Q: The target is a CheY-like receiver protein from Sagittula, possibly one domain of it: MKRTPNVIVIEDNDDDYEALTFAFEQDGAAGLDIERCTTAQEAENSLVRLRNRTDIAREDRVLIILDLRLPGLSGFELLKTMRQDPHLRRIPVIVLSSSSNQSDVIESYVTGANAYIRKPRNFDGYLKMVASFRMFWTGCAELPVLG

The starting nanobody, numbered sequentially like the target, is: DVQLVESGGGLVQAGGSLRLSCAASGFTLSKYRVYWGRQAPGKGREWVSGILRKTGMEAYASSVKGRFTISRDNAKNTLYLQMNNLKPEDTALYYCVKGDGDLKYLSLRQKLYNYWGQGTQVTVSS

Predicted starting complex, target first:
Amino acid sequence: MKRTPNVIVIEDNDDDYEALTFAFEQDGAAGLDIERCTTAQEAENSLVRLRNRTDIAREDRVLIILDLRLPGLSGFELLKTMRQDPHLRRIPVIVLSSSSNQSDVIESYVTGANAYIRKPRNFDGYLKMVASFRMFWTGCAELPVLG
Amino acid sequence: DVQLVESGGGLVQAGGSLRLSCAASGFTLSKYRVYWGRQAPGKGREWVSGILRKTGMEAYASSVKGRFTISRDNAKNTLYLQMNNLKPEDTALYYCVKGDGDLKYLSLRQKLYNYWGQGTQVTVSS
């Protein structure tokens, strides 16, 4: 099956990923097709697939939710690589990280992140976060098409 | 092969309690996303409560938080929902759902990969 996600979640921790997706399901965020990537290499492979399908997927739009801590290359390196690619640099990237370190926040925005969100400490926090995400990114924001 | 059998429903007065059970067969409960949903007469399906497969972290819809408790007995391959302080608006067919075990792709708009039990009726009189 050809998979055409509208959200790519780059997250290697199963509990963090499951908390996020349970929160989206409870919120009723219809229309989300999520692809999970657990390594930088897996994410790069997925992004190459998206780049190679742009003329067929003219109406497709994708967002990335990125955890900075990944096996292999850091999330900063992945973001930097995306921002240097002529096709991929248009894709919005929302960093979702357990780090509250201000240097990580600053480096994320300098490298080209569109938002930085600290991972919630409990499920109520995830519910609030996904409601805000839905209202802005799927309700207000105009996303660039890939094709 | 996959079966989900709910039980424990019934008629109860407002303020009362019920304990629902969902016996699973054909798969290991702890390896999949599993949750309780409900459907009130003339309404769409509503997600009620879920439990994370590894840590057992519990998640609840805001309408039931503080009143309902989800739990899982891995030895019996059974999911439970303890419902306290029941209200007439809790009246619904309650069913358990086996979600997708695939950690790579997840569609929140399609239900092709979910298995639903037949459900157990809960009726709360005022």

A: All structures and outcomes here are computed, not measured, with each effect judged by comparing predicted interfaces.

Q: The first step swaps L52A in the binder's CDR2 and R109L in CDR3. What happens?

A: It ranks far lower, and the starting nanobody remains the working design. L52 lay against target E18 and F22, while R109 formed a salt bridge with target D33 and hydrogen-bonded to G31's backbone. The variant has no reliable placement, so its contacts cannot be compared.

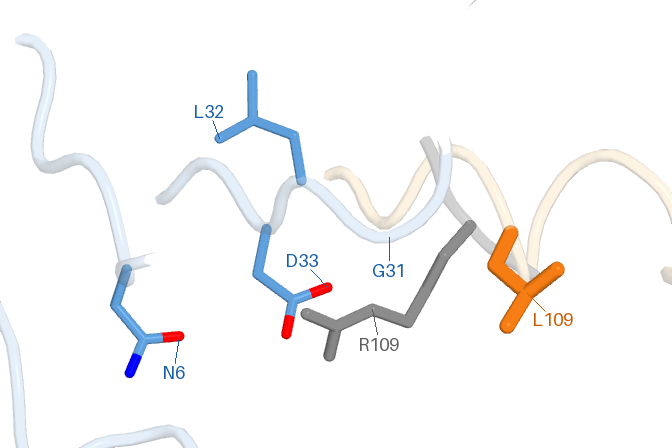
R109L near target G31, L32 and D33, with the old side chain gray, the new one orange and target residues blue. Each close-up shows one of several predicted models, with close polar atoms joined by dashes; the text counts only contacts that most of the models share.

Q: What about N114Y in CDR3?

A: This is a far better predicted binder and becomes the working design. N114 made no consistent contact, whereas tyrosine rests against E25 on a target helix and hydrogen-bonds to it. Its longer reach probably brings a donor to that carboxylate.

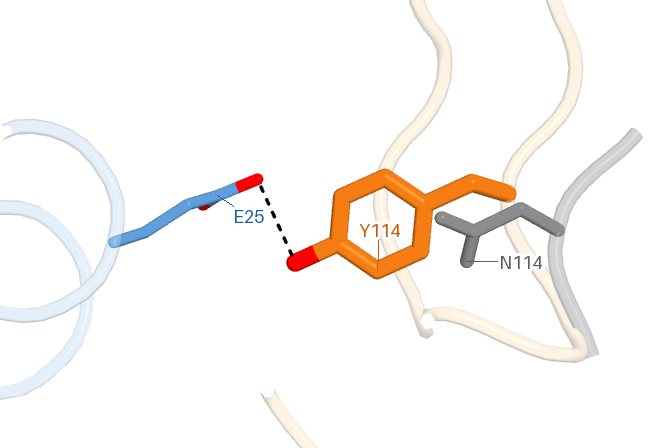
N114Y beside target E25.

Q: And L108I with Y114F, both in CDR3?

A: The pair is computed to be strongly unfavorable and is dropped. Isoleucine keeps leucine's contacts with target F24, E25 and L32 and adds I34. Phenylalanine still touches E25 but lacks the hydroxyl to bond with it. That loss or isoleucine's branched shape could be responsible.

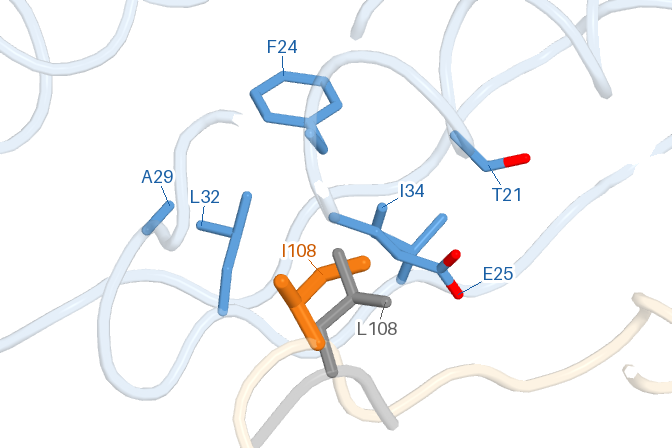
L108I among target F24, E25, L32 and I34.

Q: How do Y35R in CDR1 and G50T in CDR2 fare?

A: They rank lower and are not kept. R35 replaces tyrosine's hydrogen bond to target E25 with a salt bridge, and T50 meets target F22 more fully than glycine did. However, binder R33 loses its own E25 bridge, and both R33 and L52 leave F22. The new side chains may displace useful neighbors.

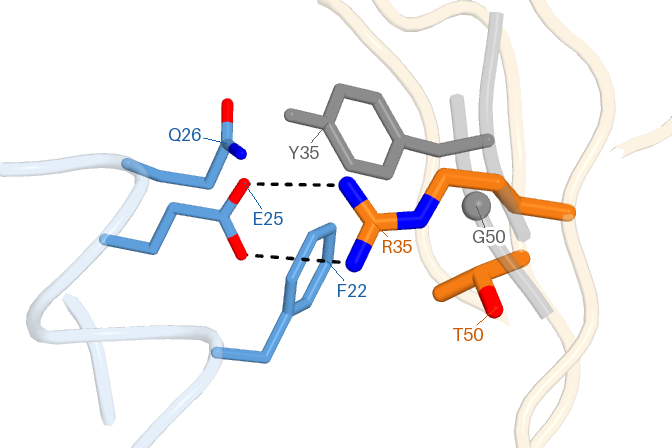
Y35R and G50T near target F22, E25 and Q26.

Q: Next, L52N in CDR2 with L103R in CDR3?

A: The result is a much poorer predicted binder, so the working design stands. L52 covered target A19 and F22, while L103 only grazed Y17, E18 and R36. Losing that nonpolar cover may matter, but the variant cannot be placed with confidence.

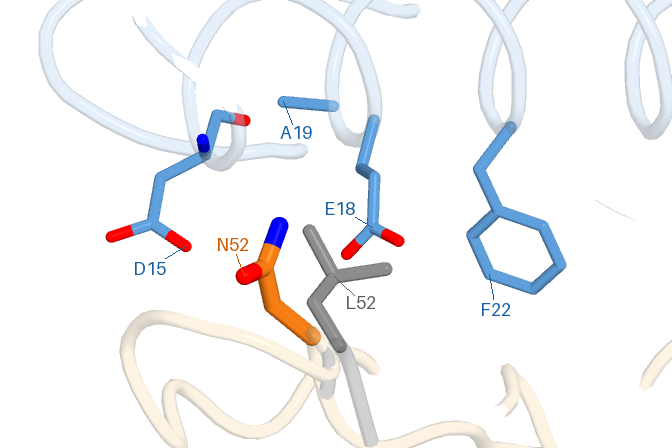
L52N, overlaid on the earlier pose, near target D15, E18, A19 and F22.

Q: What if CDR2's R53G comes with CDR3's R109G?

A: The ranking is essentially unchanged, and neither swap is adopted. The arginines' salt bridges to target E18 and D33 vanish, as does Y114's hold on E25. Meanwhile binder R33 gains contact with target E18, L52 with F123, and K54 with D15. These gains may offset the losses.

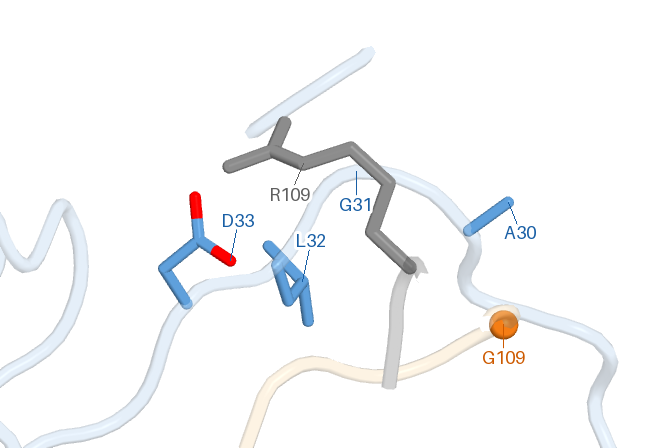
R109G beside target A30, G31, L32 and D33.

Q: Y105R, in CDR3?

A: It ranks lower and is set aside. Tyrosine lay against E35 on a target strand. Arginine adds a salt bridge there, but binder K104 loses its own, and R105 sits near the target's positive R49. It seems to take a neighbor's partner while adding repulsion.

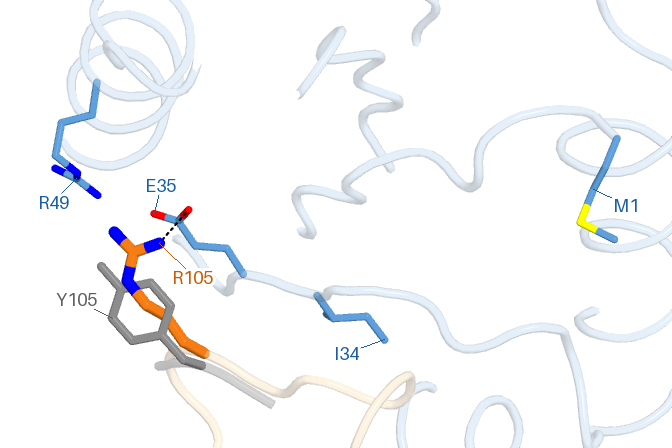
Y105R near target E35 and R49.

Q: What does R109L do alone?

A: It makes a poorer predicted binder, so R109 stays. Leucine only brushes target G31 and L32, giving up the G31 hydrogen bond and D33 salt bridge. A nonpolar side chain may suit this spot badly, though lost bonds are an incomplete explanation, since glycine was tolerated alongside R53G.

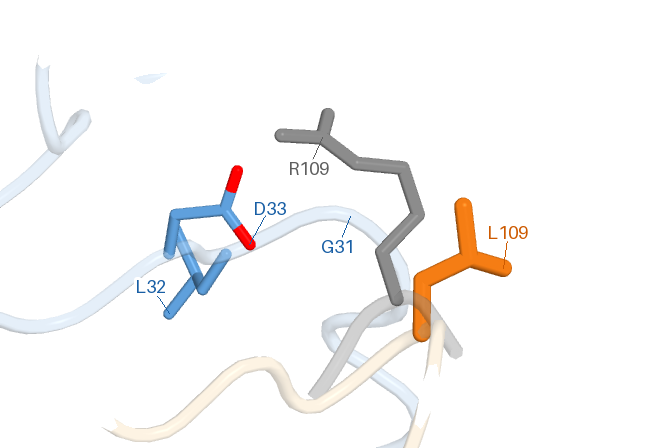
R109L beside target G31, L32 and D33.

Q: And R33I in CDR1 with K54R in CDR2?

A: Together they rank higher, and both enter the working design. R33 bonded to target T21 and E25 and touched F22, whereas isoleucine lies against E18 and F22. R54 loses lysine's contact with target D14, and binder R109 gains a backbone bond to target A30. Nonpolar cover of the helix may help, but neither swap is isolated.

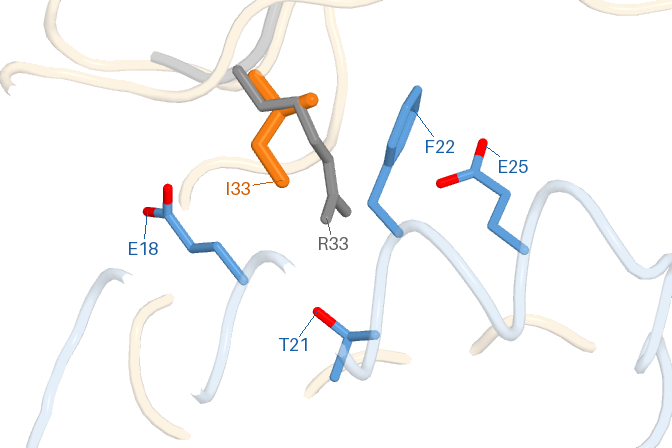
R33I near target E18, T21, F22 and E25.

Q: How about L52T in CDR2 with G99R in CDR3?

A: This is computed to be favorable, and both are carried forward. T52 trades leucine's contacts with target E18, A19 and F22 for a hydrogen bond to D15. Where glycine offered no lasting contact, R99 hydrogen-bonds to target T21 and forms a salt bridge with E25, as R33 once did. Binder R53 also gains a bridge to target D14, while Y35 and K111 lose their bonds to E25. Either swap could supply the benefit.

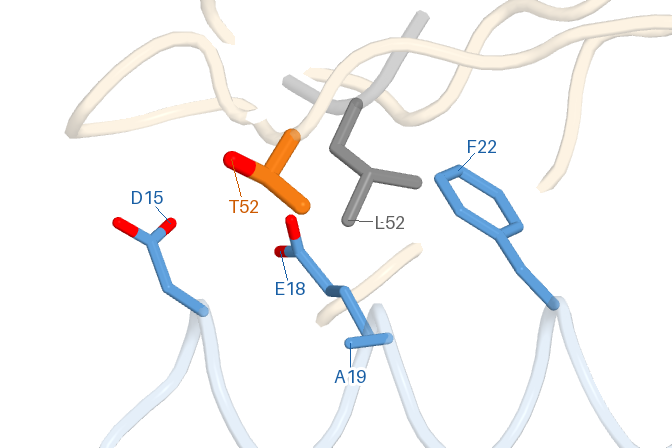
L52T near target D15, E18, A19 and F22.

Q: Then I51K in CDR2 with G101I in CDR3?

A: That design ranks much lower and is discarded. Position 51 skims target F22 before and after, and I101 loses glycine's faint touch on target R36. The contacts do not explain so large a drop.

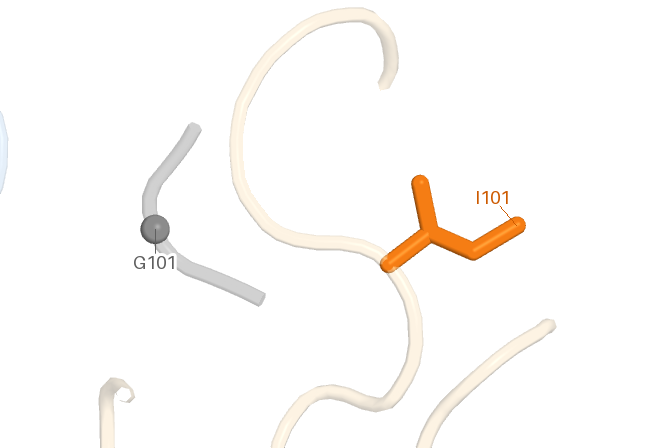
G101I, with the old binder overlaid on the new pose and no target residue close enough to draw.

Q: What comes of R53K in CDR2?

A: It is a far poorer predicted binder, so arginine stays. Lysine keeps the salt bridges to target D14 and E18 and the backbone bond to E18, while binder A61 loses target Q26. The contacts explain little, though arginine's broad, flat tip may now fit these acids better.

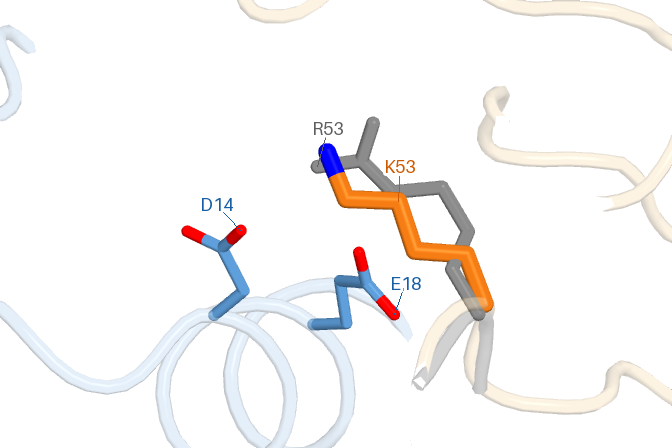
R53K beside target D14 and E18.

Q: And R53G paired with L108I?

A: The combination is computed to be very unfavorable and is left behind. G53 keeps the backbone bond to target E18 but loses the salt bridges, and binder T52 loses its bond to target D15. I108 reproduces leucine's contacts. Position 53 may matter more now that it also reaches D14, but L108I could share the cost.

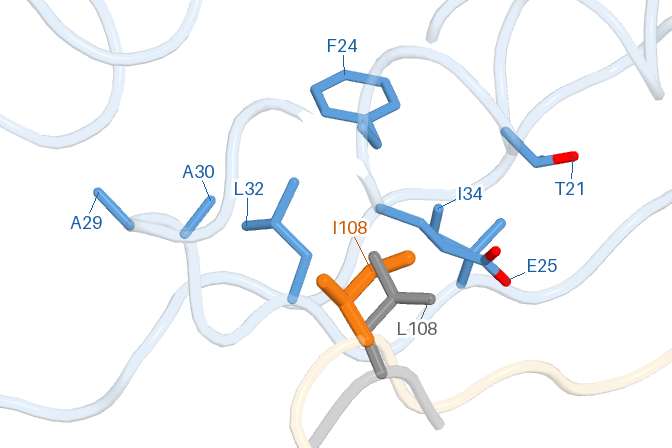
L108I among target F24, E25, L32 and I34.

Q: What about R53H and A59V, both in CDR2?

A: They rank far lower, leaving the working design as it is. Histidine hydrogen-bonds to target E18 but, being shorter and mostly uncharged, forms no salt bridges. Valine adds target F22 to alanine's F123 contact, while binder R54 and T55 lose backbone bonds to target D15. The loop's hold on the acidic patch appears disrupted.

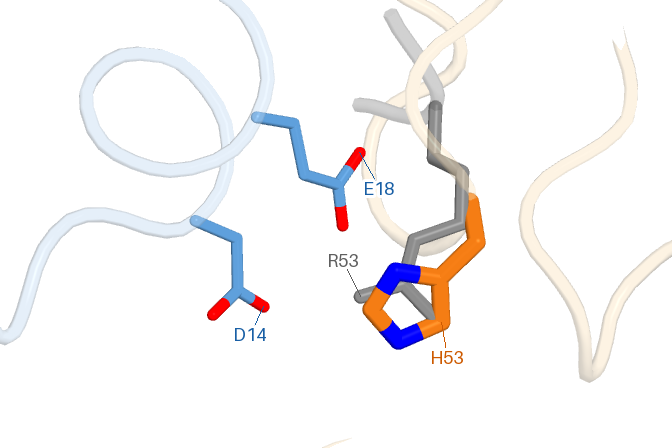
R53H beside target D14 and E18.

Q: And G101N with K104D, in CDR3?

A: Predicted binding is much poorer, and the swaps are not kept. K104 formed salt bridges with target E35 and E42 and hydrogen-bonded to S46 and R36's backbone. Aspartate holds none of these, and the pose shifts. N101 grazes target Y17 instead of R36. Repulsion from the glutamates is plausible, though K104D is not isolated.

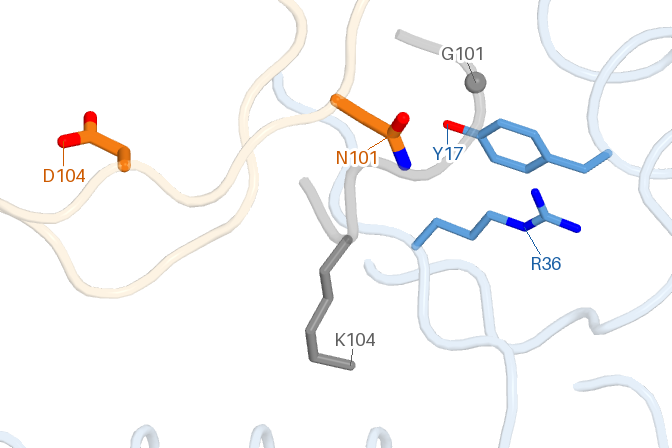
K104D and G101N, with the old binder overlaid on the new pose, near target Y17 and R36.

Q: Which design is best overall?

A: The one carrying R33I, L52T, K54R, G99R and N114Y ranks far above the start, with a confidently predicted interface: DVQLVESGGGLVQAGGSLRLSCAASGFTLSKYIVYWGRQAPGKGREWVSGITRRTGMEAYASSVKGRFTISRDNAKNTLYLQMNNLKPEDTALYYCVKRDGDLKYLSLRQKLYYYWGQGTQVTVSS

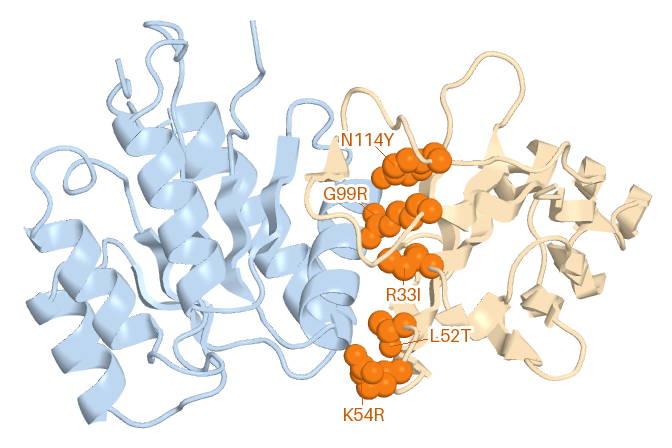
The final complex, target pale blue and binder pale orange, with side chains changed from the start as orange spheres.

Q: What does this target want from a binder?

A: The predictions favor positive charges and hydrogen-bond donors placed against its acidic surface. Binder R53 serves target D14 and E18, T52 and T55 serve D15, and R99 and Y114 serve E25. Tyrosine at 114 is the only gain traced to a single swap. Binder K104 pairs with target E35 and E42, R109 with D33, and K65 with D124.

Nonpolar side chains cover the rest, with binder I33 and W47 on target F22, W47 and A59 on F123, and L108 on F24, L32 and I34. The CDR3 backbone at 104, 106 and 108 bonds to target R36, I34 and L32.

The predictions disfavor replacing R53 in this design, even with lysine, putting leucine at 109, or adding an arginine at 105 that competes with K104. On evidence from paired swaps only, they also argue against an acid at 104, isoleucine at 108, and alanine or asparagine at 52.